# Designing a minibinder for a Paraburkholderia cupin

The target is a cupin domain-containing protein from Paraburkholderia.

Target sequence: MTIEQVEVVSFGSVIVGSNEAQGIRHSLLSPASNKLLSLTHTTMEPGASAGEELYPMFCESQTAYVLKGKIRIQFSNKVVDLNAGDAITFPGREPHTYHNLDGSKSAELIWVMVPSVGR

Starting binder: GLLIWANFRIKDKDGNVSFNNGRLFSDEEEDEFKEAMREVVKKTPRKKLEKELKKRLKEFMKEKGKDDVEVEVAVGKNSAPMGLYFDEEDRVR

Computed backbone of the complex, before any changes:
């Protein structure tokens, strides 16, 4: 790996789309040129939800790592609650959604998606 | 305005899999792909959107000389950490 293959992405420099009314913001942290993985930082306001409908992420494997607060990830037949410091890995195509059910505290998490997902 | 989220999976005849832009598109092809999908989103009712996006994507791949592809499309209003987002105000009807 040469120095030209090392790239810093500043937090907040690339925002992935979202509805502001949902109280969720995504900041891409992996370089756009990286085709091997996507890394995204997500902030959720108190009570924020990614939506009630389950959706797939078209990648092979997806990990969520909770930096702050509590996150509920809902699958078709299973609900998983994660505290700060917890991580979960699941097949990207597994239908899911996620929520910050705490009405008073924000939550933050990192997503890793392999291989990279385009924007 | 509300955003429409979309995600695409493309598998070519050799079994290679690409997600959204993946490894199948040059930078120029990626721009063309996004514009083609935007045009479908603008004119297609939500209930038919996945079907029409899938159809247009197959046509796009054929136009680029890449027949025999398998495609999957998902759309929604979820706040997903990656994917293509389209402004709902651009939708027709």
């Amino acid at each position: 790996m040469t120095i030209e293959q090392v790239e810093v992405v500043s937090f907040g420099s690339v925002i992935v789309g979202s509805n502001e009314a949902q109280g969720i913001r995504h900041s891409l942290l992996s370089p756009a040129s990286n085709k091997l993985l996507s890394l995204t930082h997500t902030t959720m306001e108190p009570g924020a939800s990614a939506g009630e409908e389950l959706y797939p992420m078209f990648c092979e494997s997806q990990t969520a790592y909770v930096l702050k607060g509590k996150i509920r990830i809902q699958f078709s037949n299973k609900v998983v609650d994660l505290n700060a410091g917890d991580a979960i890995t699941f097949p990207g195509r597994e239908p899911h959604t996620y929520h910050n059910l705490d009405g008073s505290k924000s939550a933050e998490l990192i997503w890793v998606m392999v291989p990279s997902v385009g924007r | 305005g509300l955003l429409i989220w979309a995600n695409f999976r493309i598998k070519d005849k050799d079994g290679n899999v690409s997600f959204n832009n993946g490894r199948l598109f040059s930078d120029e092809e990626e721009d063309e792909f996004k514009e083609a999908m935007r045009e479908v989103v603008k004119k297609t009712p939500r209930k038919k959107l996945e079907k029409e996006l899938k159809k247009r994507l197959k046509e796009f791949m054929k136009e680029k000389g890449k027949d025999d592809v398998e495609v999957e499309v998902a759309v929604g209003k979820n706040s997903a950490p990656m994917g293509l987002y389209f402004d709902e105000e651009d939708r027709v009807r």

All structures and binding effects here come from computation, and none has been measured.

## Strand 2 and the loop after strand 3

Step 1 is F19E, in the binder's second strand, and the binder is now predicted to bind the target more readily. F19 lies against the target's F58, C59 and P115, whereas the glutamate rests on V117. Giving up aromatic packing usually costs something, so the contacts don't readily explain the gain, though they suggest this spot has no need for a ring. F19E is carried forward in the running best.

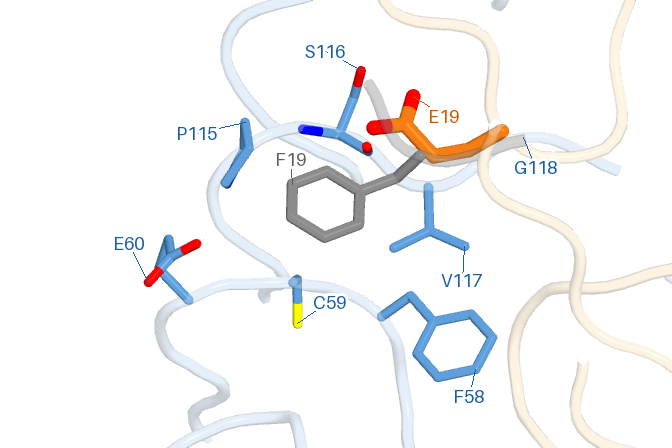
F19E, with the old side chain in gray, the new one in orange and target residues, including F58, P115 and V117, in blue. The close-ups each come from a single predicted structure, whose polar contacts are dashed; the discussion ignores those that don't recur across predictions.

Step 2 tries P81R, in the binder loop that follows strand 3, and predicted binding drops sharply. P81 nestles among the target's H26, T40, M57, W111 and M113, with a backbone hydrogen bond to T40. The arginine variant has no reliable placement on the target. A long, charged side chain is probably a poor match for this largely nonpolar pocket, and the loop also loses proline's rigidity.

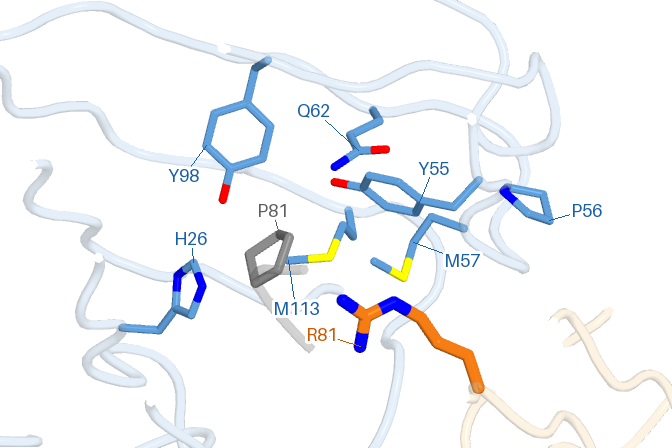
P81R laid onto the earlier design's pose, near target H26, M57 and M113.

Step 3, M82V at the next loop position, comes out as a predicted setback. Methionine reaches the target's L28, S38, M113 and V117 through R119. Valine keeps only M113, V117 and R119, and the binder's N20 also loses its hold on target G118. The short, branched side chain seems unable to fill the space.

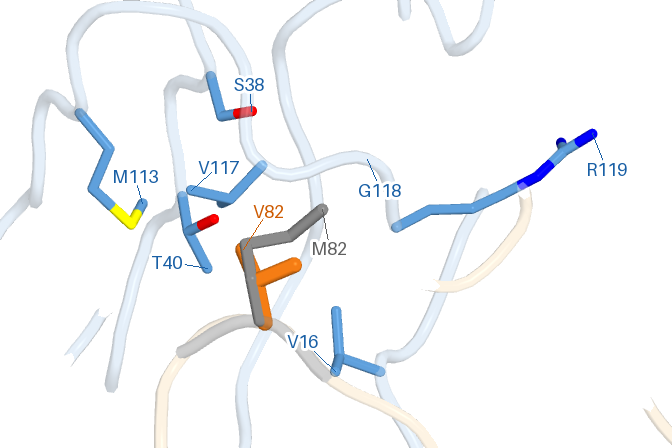
M82V among target S38, M113, V117 and R119.

In step 4, N78D, applied earlier in the same loop, yields a much looser binder in the model. N78 hydrogen-bonds to the backbone of target A50 and E53 and leans on Y55. With aspartate, no trustworthy complex emerges. The shape is nearly identical, but aspartate lacks the amide NH₂ that can donate to backbone carbonyls, which is the likely problem. Its negative charge near E53 may add to it.

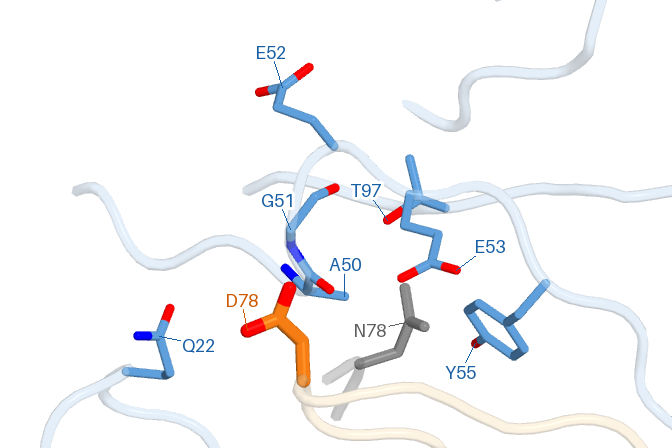
N78D beside target A50, E53 and Y55.

The P81Q variant of step 5 is computed to engage the target far less strongly than the running best. Proline's contacts with T40, M57, W111 and their neighbors again give way to an uncertain binding position. Glutamine is neutral, so charge alone cannot account for both results here. The pocket appears to prefer a compact, nonpolar ring that also restrains the backbone.

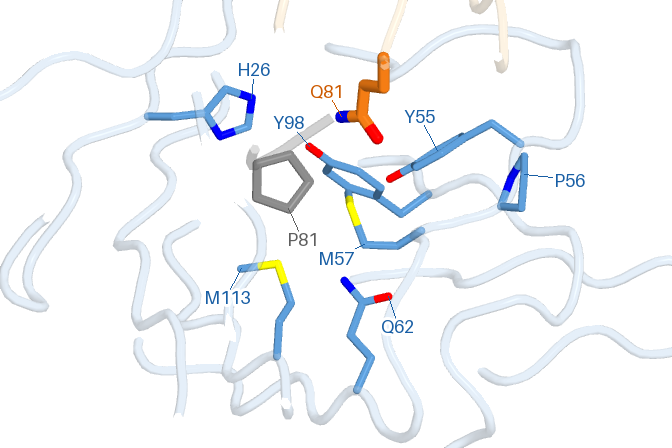
P81Q laid onto the earlier design's pose, near target H26, M57 and M113.

## Strand 4, helix 2 and the loop

Step 6 makes Y85R in the binder's fourth strand, and the estimated affinity is lower than that of the running best. Tyrosine lies against target G17, while arginine only grazes G17 and the target's N19. The binder's loop is affected too: M82 picks up target T40, but P81 loses T40 and M57. A flat ring over glycine may help keep that loop seated.

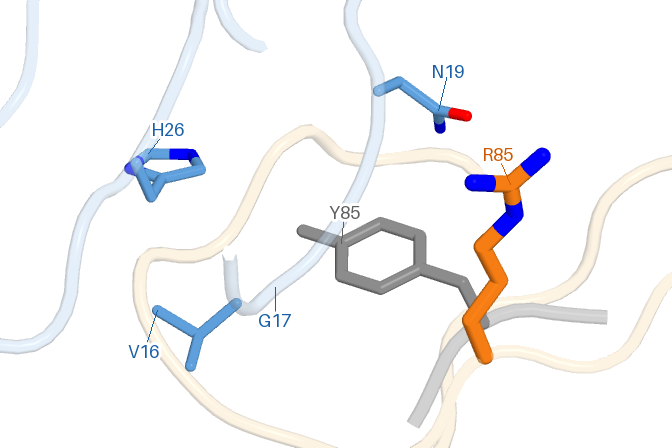
Y85R near target V16, G17 and N19.

With M82N in step 7, the binder is expected to bind the target less readily. Asparagine makes hydrogen bonds to target S38 and the V117 backbone and still touches M113 and V117, but it gives up L28, G118 and R119. The salt bridge from binder R46 to target E53 also disappears. As with valine, reach is lost, and the new polar bonds apparently don't repay it.

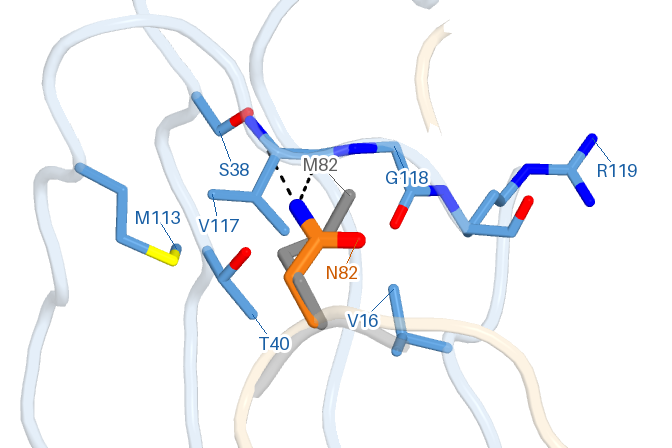
M82N among target S38, M113 and V117.

Following R46H in step 8, in the binder's second helix, predicted binding is essentially unaltered. Arginine forms a salt bridge with target E53, and histidine makes no lasting contact with the target. That bridge seems to be worth little, as is common for charge pairs that compete with water. The running best keeps R46.

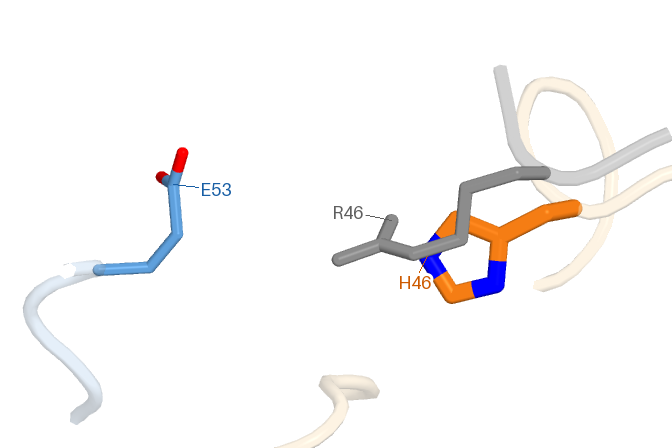
R46H shown with target E53.

Step 9, M82W, amounts to a large predicted setback. Methionine fits between the target's L28, M113 and V117, but the tryptophan variant cannot be placed with any certainty. Taken with valine and asparagine, this suggests that being hydrophobic is not enough. The site seems to need a long, slim, flexible side chain, and a rigid indole is probably too bulky.

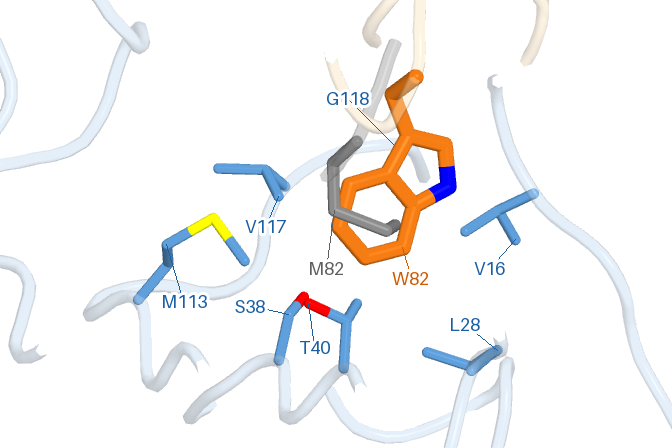
M82W among target L28, M113 and V117.

In step 10, A80S in the same loop yields a looser binder by prediction. Like alanine, serine touches target Y55 and hydrogen-bonds to H26 through its backbone. Elsewhere the binder even gains contacts: E19 with target F58, R23 with P115, and K34 with the R119 backbone. These don't explain the decline. One possibility is that the hydroxyl sheds water without finding a partner.

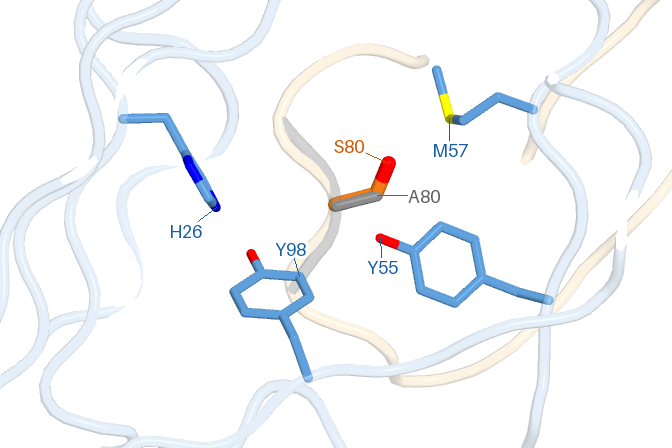
A80S near target H26 and Y55.

## Where strand 3 meets the loop

The G76R variant of step 11, altered in the binder's third strand, is modelled as engaging the target less strongly than the running best. Glycine only brushes target E53. Arginine lies against E53 and Y55 and hydrogen-bonds to the L54 backbone, while binder K34 ends up near the similarly charged target R119. The added contacts bring no net benefit, perhaps because a side chain here disturbs the approach to the loop.

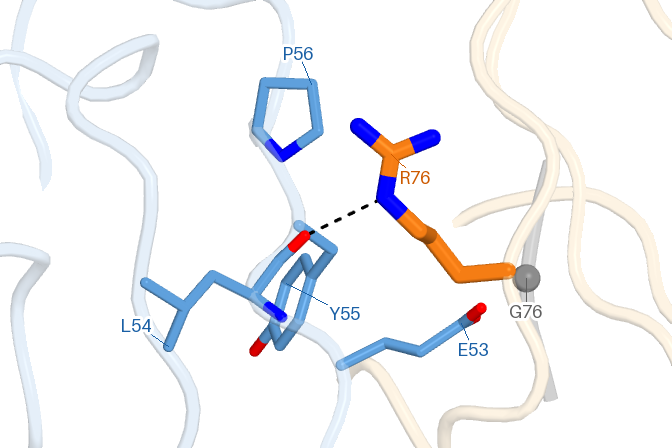
G76R beside target E53, L54 and Y55.

For N78T in step 12, the estimated affinity is far below that of the running best. Asparagine's bonds to the backbone of target A50 and E53 have no clear replacement, since the variant's position on the target is unresolved. Threonine is uncharged and can donate a hydrogen bond, but it is shorter and branched. Together with aspartate, it suggests that both the reach and the donor group of the amide matter.

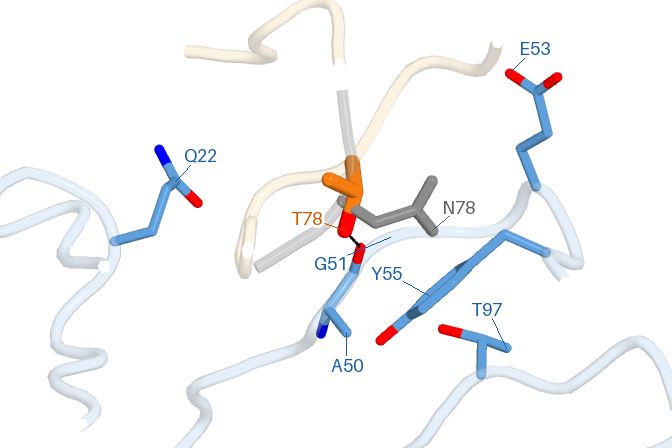
N78T beside target A50, E53 and Y55.

With G76N in step 13, the binder is predicted to bind less readily. Where glycine skims target E53, asparagine makes only faint contact with E53, Y55 and P56. Binder N21 and K34 gain hydrogen bonds to the backbone of target S116 and R119, but the E19–V117, N20–G118 and R46–E53 links (binder residue first) are lost. Since arginine also fares worse, glycine's small size or backbone freedom is probably what suits this position.

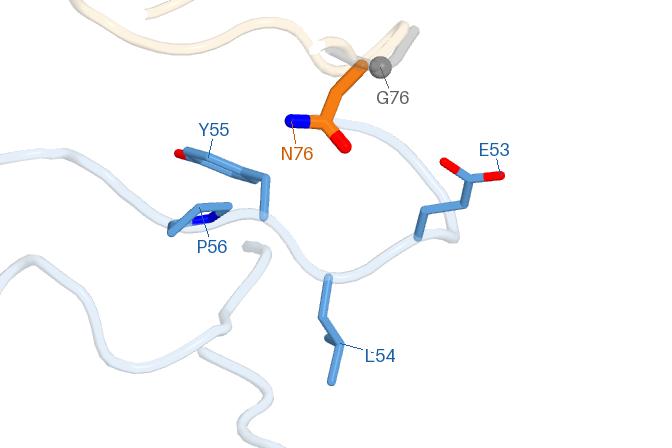
G76N near target E53, Y55 and P56.

## Strands 1 to 3

Step 14 is E19N, back in strand 2, and predicted binding is greatly enhanced. Glutamate only rests on target V117. Asparagine keeps that contact, hydrogen-bonds to the backbone of F58 and S116, and pairs its own backbone with that of G118. Binder K34 also gains a bond to the backbone of target R119. A short, neutral amide seems to tie these target loops to the binder in a way that neither phenylalanine nor glutamate does. E19N is carried forward in the new running best.

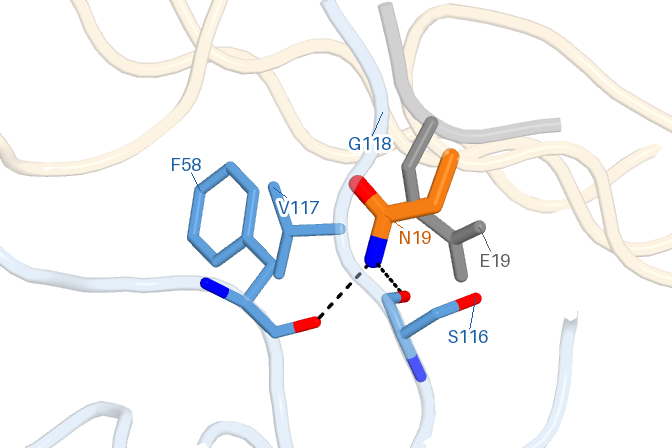
E19N among target F58, S116, V117 and G118.

Step 15, L3Q in the binder's first strand, is a computed setback. L3 makes a backbone hydrogen bond to the target's N19. Glutamine instead touches G17 and S18, bonding to both the side chain and backbone of S18, and binder Y85 gains target V16. However, the binder's K77 loses its bond to target N19, its N7 loses the bond to F58, and its own N19 comes off V117. The new local bonds may come at the price of a poorer overall fit.

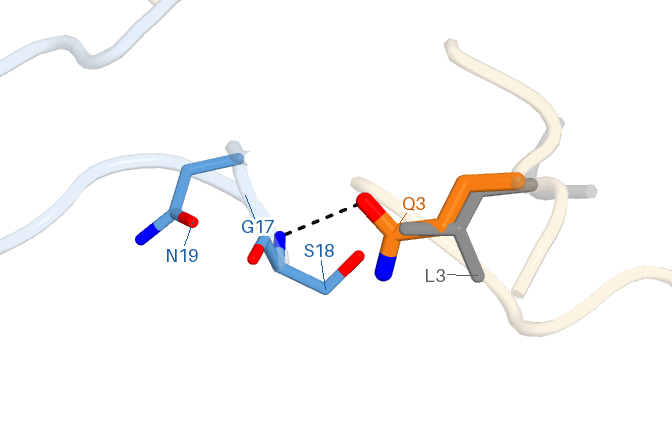
L3Q beside target G17, S18 and N19.

In step 16, E72L in strand 3 yields a much looser binder in the model. Glutamate lies against target F58 and forms a salt bridge with R93, and leucine keeps only the F58 contact. Binder M82 and Y85 gain target M57 and V16, but strand 1 loses its L3–N19, W5–M57 and N7–F58 links. The binder's R9 sits near target R93, so E72 plausibly offsets the repulsion between them. That may be why this salt bridge appears to matter more than the one from R46.

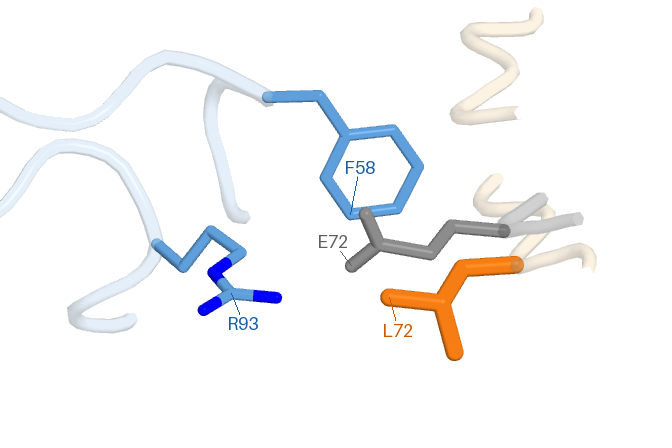
E72L beside target F58 and R93.

## The best design and what this target wants

The best design overall comes from step 14. It differs from the start only by F19N, reached by way of glutamate, and is predicted to bind far better, with a confidently modelled interface.

Final binder: GLLIWANFRIKDKDGNVSNNNGRLFSDEEEDEFKEAMREVVKKTPRKKLEKELKKRLKEFMKEKGKDDVEVEVAVGKNSAPMGLYFDEEDRVR

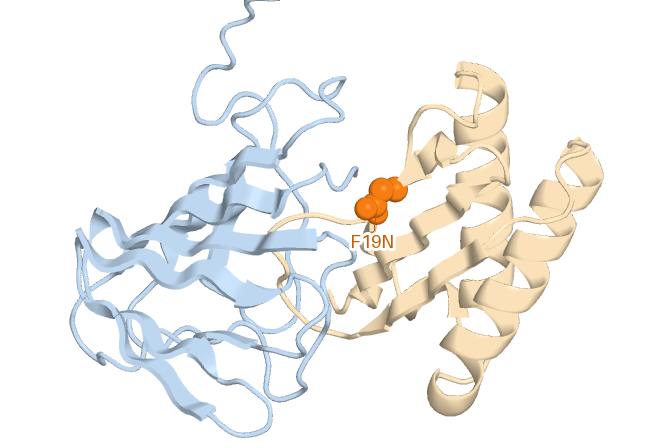
The whole final complex, with the target in pale blue, the binder in pale orange and the side chain that differs from the start as orange spheres.

The predictions favor an interface built around the binder's loop from 78 to 82. It needs an asparagine at 78 for the backbone of target A50 and E53, alanine over serine at 80, and a compact proline at 81 against T40, M57, W111 and M113. Position 82 calls for a long, flexible methionine spanning target L28, M113 and V117.

Around that loop, they favor asparagine at binder position 19 to bond with the backbone of target F58 and S116, and glutamate at 72 opposite R93. Glycine at 76, tyrosine at 85 and leucine at 3 each beat the alternatives tried, while position 46 tolerates histidine.

They argue against long polar side chains at 81, shorter or bulkier ones at 82, losing the amide at 78 and removing the charge at 72. Extra contacts alone are a poor guide, since the changes at 3 and 76 and the asparagine at 82 all add some and still lower predicted binding.